Biochemist: The target is an anti-anti-sigma factor from Nonomuraea pusilla: MTAAGAGRRGAPAGTAPSCHLLHADDLVRVTCTRGSGPSVVRLAGEVDASNAAEVGRALARARQIDELIVLDAAGLAFVDVAGVRTLARFCREGWTRLDNVPPRMMRLLRVLNWPLV

The starting antibody Fv, numbered sequentially along each chain, is: VH: EVQLQESGPSLVKPSQTLSLTCSVTGDSVTSRSWSWIRKFPGNKLEYMGYINSSGKTRYHPSLKSRISITRDTSKNQYYLQLNSVTTEDTATYYCARNIFDYWGQGTSVTVSS VL: DIVLTQSPATLSVTPGDSVSLSCRASQSISNFLHWYQQKSHESPRLLIKYASTLMSGIPSRFSGSGSGTDFTLSINSVETEDFGMYFCQQLYQFPVTFGGGTKLEIK

Computed backbone of the complex, before any changes:
């Protein structure tokens, strides 16, 4: 899902979910799909110290629209401690279900003793 | 260890404002979403609303004209105000942390003349 | 609003019995369902999140299953401390809503 009409916001009434790009850089794309249930935020690529702050701000924008969020990490190819901290804080601050957690992220969560709730 | 404790009056007269306080220890009222829930006689639970980490609130549609949730970060407390109460607002009121993993003990409020 | 219907309303059992409590949603809620226990004069206690994930500190005799509209809380070999009210809650759509509860009581 690479293009959901730039500059368009909102879900079509009673039809297909809308998809929005929240952030993109050389390492990661962050998209948000809205529908009848929780918004789904997808990460594709890498999150590390170089972009974790921008990813955090993109996630915060999604939460301003919908407090109920599924954070889908299936496309997360790499994450370091800064990335894990950012994602864990987002999950802890609101009503987030974290899906498809990569093995590396699970290992870091255990080592750092940061339960996702 | 996270603890929540409700406080406020146990008896409120109809048409008055019910005001309750939730005191939080072991966590910050600015780091999470914090909720109010009530249980009516007959064991019916009703979600009332929340205040999130940025201070944004959201209320159950049936209450939105009468409810206010606020916080005081210096005291680490958040509050419920429910205006124009009737006997139908008689319930046990609970405060709870975001995904409802921690709840207060509950405070019983009777609305009666 | 999404309505959650719990059945039975009351379940009378002897300690040692195994039981299943039902929660049905008025529309699909995927697995966005939590289960709570509430004993008399106590606050609710989160037992299971997202239909099947057991919370830390909850005995393994509790389990949850289901997705979509039909959900089950199972208790293997009920113990005396398990008697009380059980509620389901959906977190699929705001406002979040609760079921009417099942009272688990001693026969």
């Amino acid at each position: 899902m690479t293009a959901a009409g730039a500059g368009r916001r909102g879900a079509p009434a009673g039809t297909a979910p809308s998809c929005h790009l929240l952030h993109a850089d050389d390492l990661v794309r962050v998209t948000c799909t809205r529908g009848s249930g929780p918004s789904v935020v997808r990460l594709a690529g890498e999150v590390d110290a170089s972009n974790a702050a921008e990813v955090g701000r993109a996630l915060a924008r999604a939460r301003q629209i919908d407090e109920l969020i599924v954070l889908d990490a299936a496309g997360l190819a790499f994450v370091d401690v800064a990335g894990v901290r950012t994602l864990a804080r987002f999950c802890r601050e609101g009503w987030t279900r974290l899906d498809n957690v990569p093995p590396r992220m699970m290992r870091l969560l255990r080592v750092l003793n940061w339960p996702l709730v | 260890e996270v603890q929540l404790q409700e406080s406020g009056p146990s008896l409120v007269k109809p048409s008055q404002t019910l005001s309750l306080t939730c005191s939080v220890t072991g966590d910050s009222v600015t780091s999470r979403s914090w909720s109010w829930i009530r249980k009516f006689p007959g064991n019916k639970l009703e979600y009332m609303g929340y205040i999130n980490s940025s201070g944004k609130t959201r209320y159950h549609p049936s209450l939105k004209s009468r409810i206010s949730i606020t916080r005081d970060t210096s005291k680490n407390q958040y509050y419920l105000q429910l205006n124009s109460v009737t006997t139908e607002d008689t319930a046990t009121y609970y405060c709870a942390r975001n995904i409802f993993d921690y709840w207060g003990q509950g405070t019983s409020v009777t609305v009666s003349s | 609003d999404i309505v959650l219907t719990q059945s039975p309303a009351t379940l009378s059992v002897t300690p040692g019995d195994s039981v299943s409590l039902s929660c049905r949603a008025s529309q699909s809620i995927s697995n966005f369902l939590h289960w709570y226990q509430q004993k008399s004069h106590e606050s609710p206690r989160l037992l299971i999140k997202y239909a099947s994930t057991l919370m830390s500190g909850i005995p393994s005799r509790f389990s949850g299953s289901g997705s979509g509209t039909d959900f089950t809380l199972s208790i293997n070999s009920v113990e005396t401390e398990d008697f009380g009210m059980y509620f389901c809650q959906q977190l699929y759509q705001f406002p979040v809503t609760f079921g009417g509860g099942t009272k688990l009581e001693i026969k």

Where do they meet?

Structural biologist: The site takes in target loop residues S36 to P38, E67, E93 to W95 and V117, strand residues L68, V70 and R97, and helical R63, Q64 and R92. All structures and binding effects here come from computer modelling, not measurement.

Biochemist: What does the first mutant, VH K56T, do?

Structural biologist: Predicted binding is essentially unchanged. This CDR-H2 lysine hydrogen bonds to the backbone of target Q64, while the shorter threonine makes no lasting contact. That bond seems dispensable, and we keep the starting design as the parent sequence.

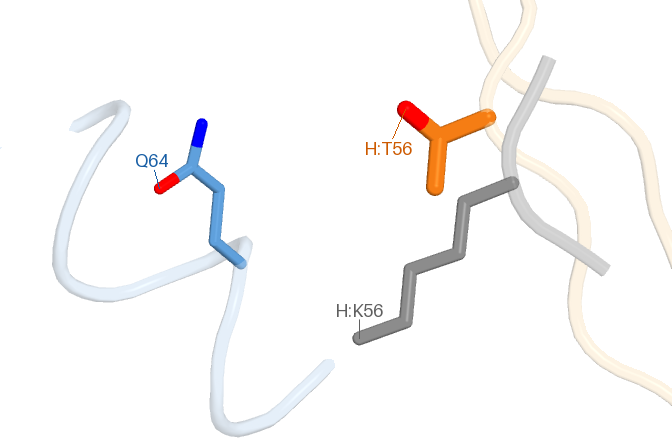
VH K56T beside target Q64, with the old side chain gray, the new one orange and the target blue. Each close-up shows one of several predicted models, with close polar atoms joined by dashes; the text follows the consensus of the predictions, so the two can differ.

Biochemist: And VL Y50L, in CDR-L2?

Structural biologist: That is a large predicted loss. The tyrosine lies against target R97, and an aromatic face suits arginine's flat, charged end. Leucine has no such face, which may be the cause, but the mutant cannot be placed reliably on the target. Tyrosine stays.

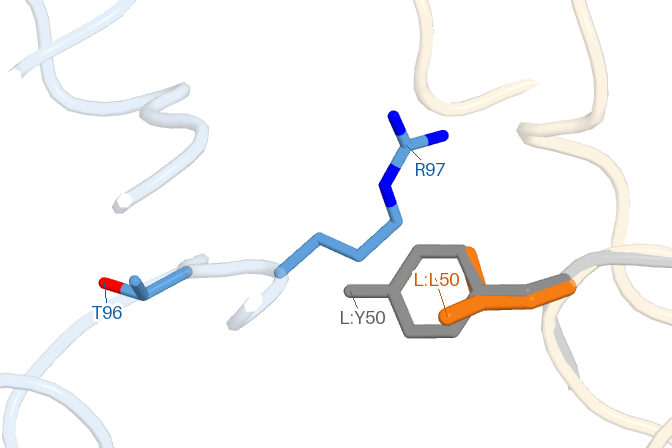
VL Y50L, overlaid on the parent's pose, with target T96 and R97.

Biochemist: What about VL Y92L, in CDR-L3?

Structural biologist: Predicted binding is sharply reduced. The parent's ring covers target G37 and P38, where glycine leaves the backbone exposed and proline offers a ring to stack against. Branched leucine probably fits that surface poorly, though its pose is too uncertain to tell. The swap is dropped.

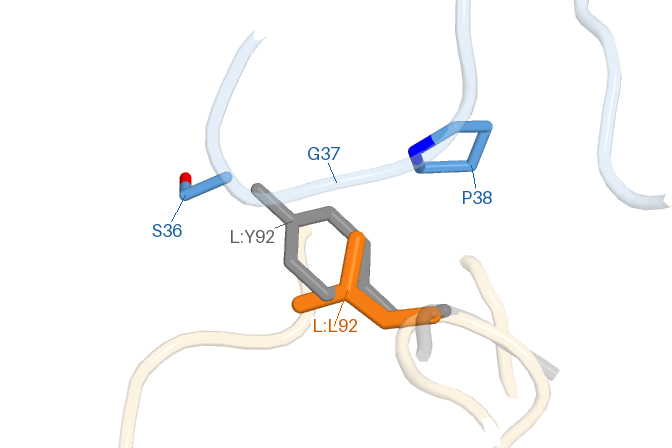
VL Y92L, overlaid on the parent's pose, with target S36, G37 and P38.

Biochemist: How does VL Y50V fare?

Structural biologist: It gives a large predicted loss, with no trustworthy pose. Valine, like leucine, is nonpolar but lacks the ring that meets target R97. I infer that hydrophobicity alone is insufficient here, and the parent stands.

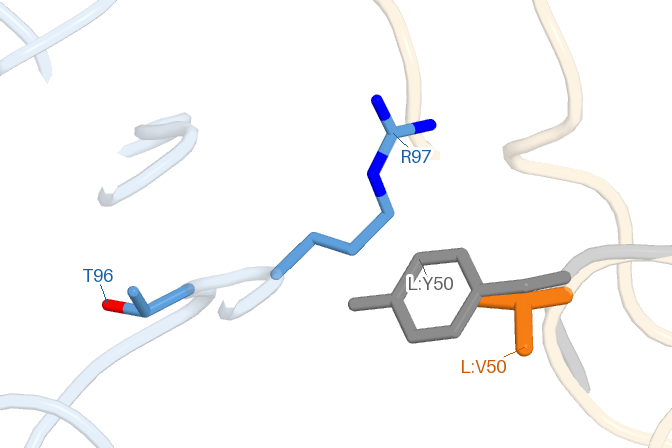
VL Y50V, overlaid on the parent's pose, with target T96 and R97.

Biochemist: And VL Y92M?

Structural biologist: Predicted binding is greatly reduced, so we keep tyrosine. Methionine is long and flexible, but apparently no substitute for a flat ring over target G37 and P38. Its own contacts remain uncertain.

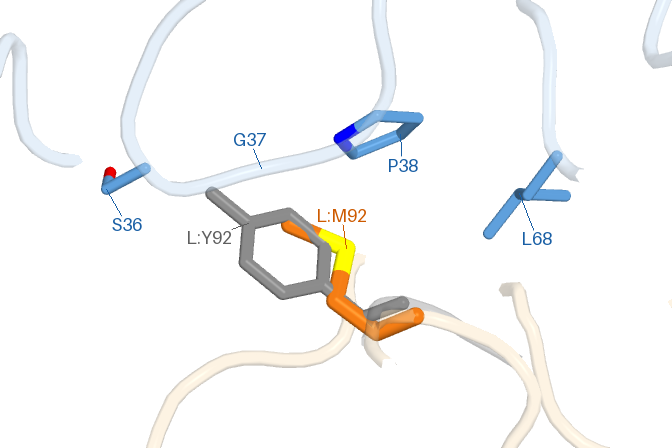
VL Y92M with target S36, G37, P38 and L68.

Biochemist: What happens with VH S31A, in CDR-H1?

Structural biologist: Predicted binding stays about level. Serine only grazes target E93, and alanine only grazes target R92 and E93. The hydroxyl seems to contribute little at this edge of the interface, and the swap is not adopted.

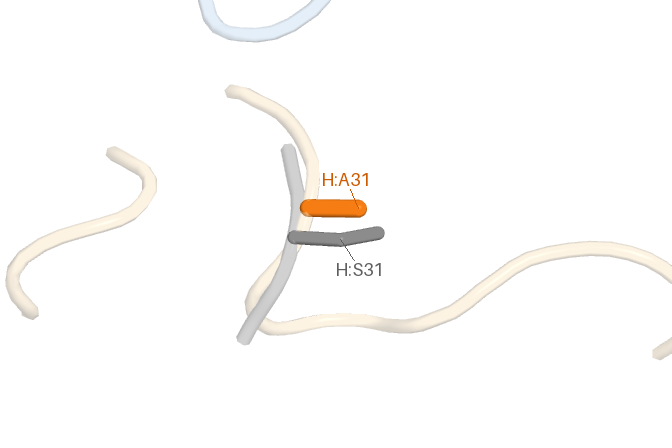
VH S31A, with no target residue near enough to be drawn.

Biochemist: What does VL Y92V give?

Structural biologist: A large predicted loss, and the parent is retained. Valine is probably too short to cover target G37 and P38 as tyrosine does, although there is no dependable pose to inspect.

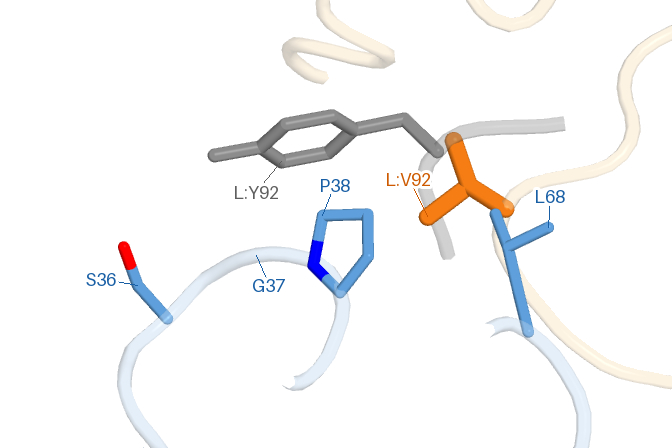
VL Y92V with target S36, G37, P38 and L68.

Biochemist: And VL Y92D?

Structural biologist: Predicted binding is much reduced, and the complex is poorly defined. Aspartate removes the ring and brings a charge to the uncharged target G37 and P38. Since neutral replacements also lose heavily, the missing ring is the simpler explanation. We leave this swap out.

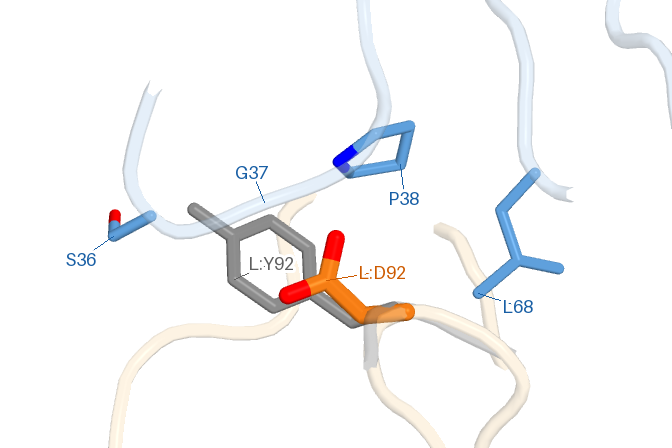
VL Y92D, overlaid on the parent's pose, with target S36, G37, P38 and L68.

Biochemist: How about VL F32E, in CDR-L1?

Structural biologist: The result is a large predicted loss, so phenylalanine stays. Its ring nestles against target P38, V70 and R97. Glutamate could in principle pair with the arginine, but would suit the nonpolar proline and valine poorly. That is an inference, as the mutant has no reliable pose.

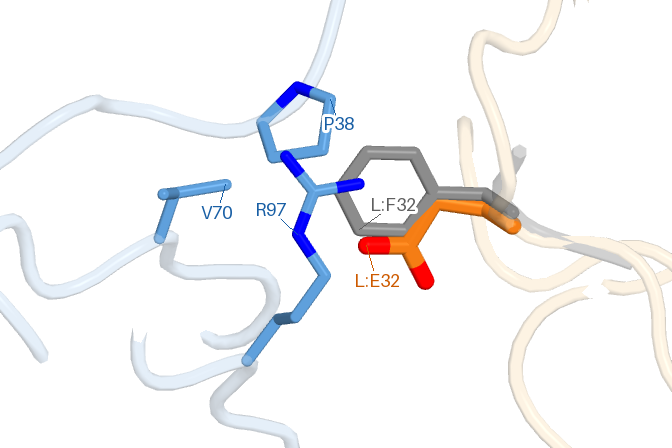
VL F32E, overlaid on the parent's pose, with target P38, V70 and R97.

Biochemist: What does VL F94M do, in CDR-L3?

Structural biologist: Predicted binding is improved. Phenylalanine only brushes target L68, whereas methionine settles against both L68 and W95, perhaps because a flexible chain can go where a rigid ring cannot. Elsewhere, VH S33 gains a hydrogen bond to the backbone of target E93, VH R58 comes to rest on target E67, and VH K56 loses its bond to target Q64. This mutant becomes the parent sequence.

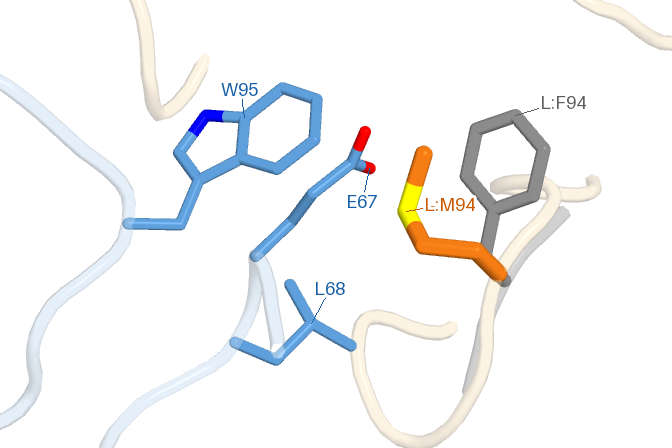
VL F94M with target E67, L68 and W95.

Biochemist: And VH N98F, in CDR-H3?

Structural biologist: It brings a large predicted loss and is set aside. In this parent, the asparagine's backbone hydrogen bonds to target W95. Phenylalanine has the same backbone, so its bulk may be disturbing how the loop sits, but the pose is too doubtful to confirm that.

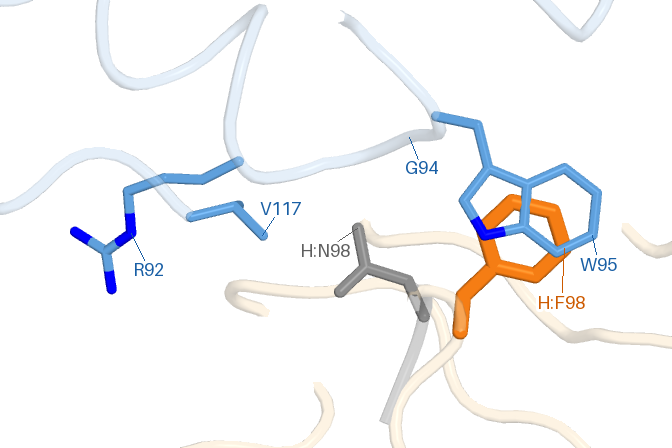
VH N98F, overlaid on the parent's pose, with target R92, G94, W95 and V117.

Biochemist: What comes of VH R32Y, in CDR-H1?

Structural biologist: A predicted gain. The arginine presses against target R92, putting positive charges close together. Tyrosine keeps the packing without the charge, so relief of repulsion is the likely reason. The parent sequence now carries VH R32Y along with VL F94M.

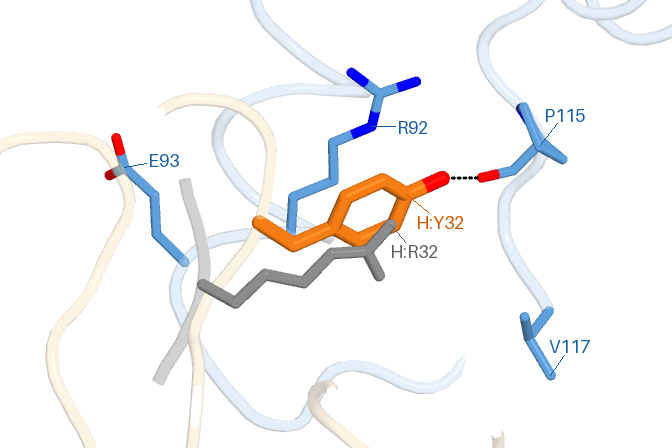
VH R32Y with target R92, E93, P115 and V117.

Biochemist: How does VL Y92T fare on that parent?

Structural biologist: Predicted binding is reduced. Here tyrosine hydrogen bonds to target S36 and lies across S36, G37 and P38, while threonine just skims target G37, P38 and L68. It has a hydroxyl but apparently lacks the reach and breadth, so tyrosine stays. The loss is milder than with the earlier swaps here, but the parent differs too, so threonine may not be the reason.

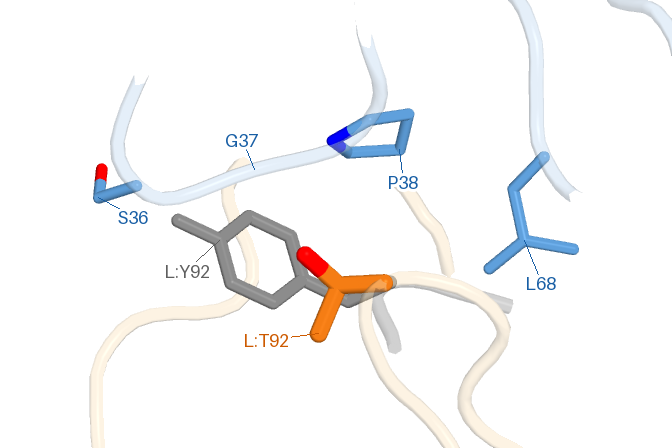
VL Y92T with target S36, G37, P38 and L68.

Biochemist: And next door, VL Q93K?

Structural biologist: Predicted binding is improved, and the swap joins the parent sequence. Glutamine and lysine both make only glancing contact with target S36 and L68, so the contacts do not explain the gain.

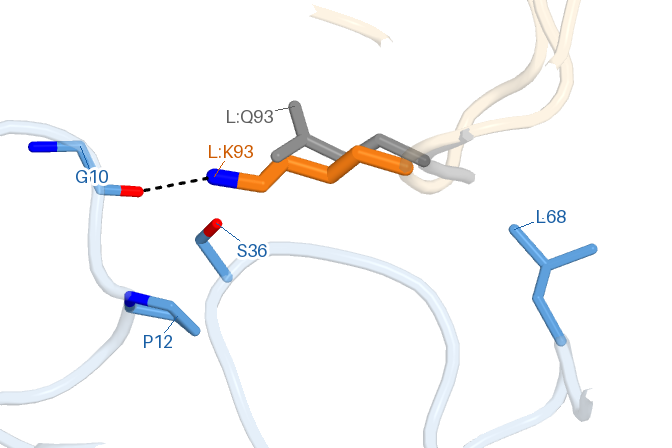
VL Q93K with target G10, P12, S36 and L68.

Biochemist: What does VH N98F do in this background?

Structural biologist: It gives a plain predicted loss, so asparagine stays. Here it hydrogen bonds to the backbone of target R92 and rests against target E93 and G94. Phenylalanine contacts target G94 and W95 but cannot form that bond. VH S33 gains a bond to the backbone of target E93, and VL L91 meets target W95, yet these evidently do not compensate. Both backgrounds suggest that a small polar residue fits better than a bulky ring.

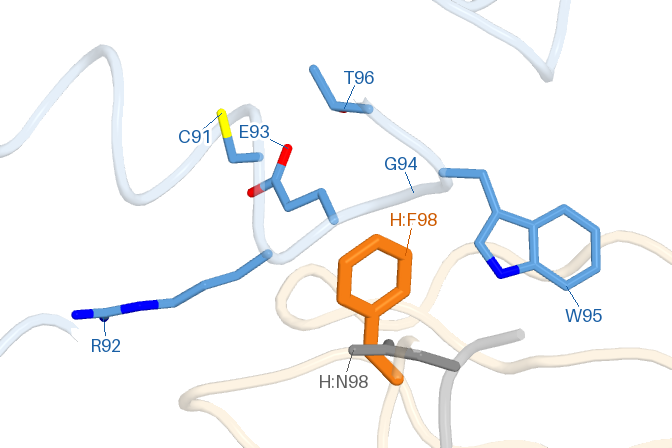
VH N98F with target C91, R92, E93, G94, W95 and T96.

Biochemist: Which design comes out best overall?

Structural biologist: The one combining VH R32Y, VL F94M and VL Q93K. It shows a large predicted gain over the start, with a confidently modelled interface: VH: EVQLQESGPSLVKPSQTLSLTCSVTGDSVTSYSWSWIRKFPGNKLEYMGYINSSGKTRYHPSLKSRISITRDTSKNQYYLQLNSVTTEDTATYYCARNIFDYWGQGTSVTVSS VL: DIVLTQSPATLSVTPGDSVSLSCRASQSISNFLHWYQQKSHESPRLLIKYASTLMSGIPSRFSGSGSGTDFTLSINSVETEDFGMYFCQQLYKMPVTFGGGTKLEIK

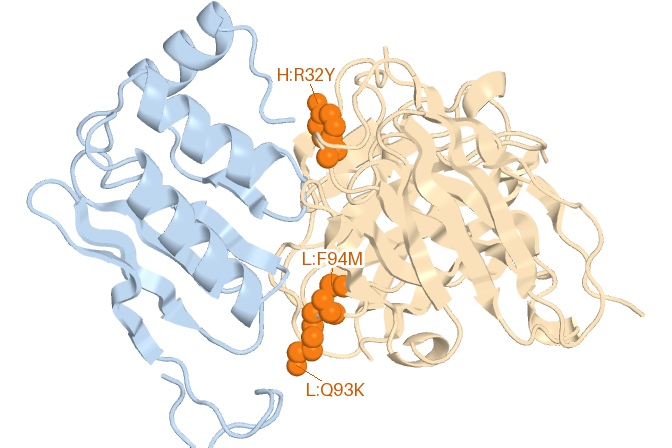
The whole final complex, with the target pale blue, the binder pale orange and side chains that differ from the start as orange spheres.

Biochemist: So what does this target want from a binder?

Structural biologist: The predictions favor aromatic rings at VL Y92 over target S36 to P38, VL Y50 against target R97, and VL F32 against target P38, V70 and R97. They also favor flexible, nonpolar VL M94 beside target L68 and W95, neutral VH Y32 against target R92, and small, polar VH N98 at that arginine's backbone. VL K93 helps for unclear reasons, while VH positions 31 and 56 tolerate the swaps tried.

Other modelled contacts go untested by swaps: VH Y47, Y50 and I99 surround target W95, VH R58 forms a salt bridge with target E67, VH S33 and S53 hydrogen bond to target E93, and VL N31 to target R97.

The predictions argue against nonaromatic replacements at VL positions 32, 50 and 92, a bulky ring at VH position 98, and a positive charge facing target R92.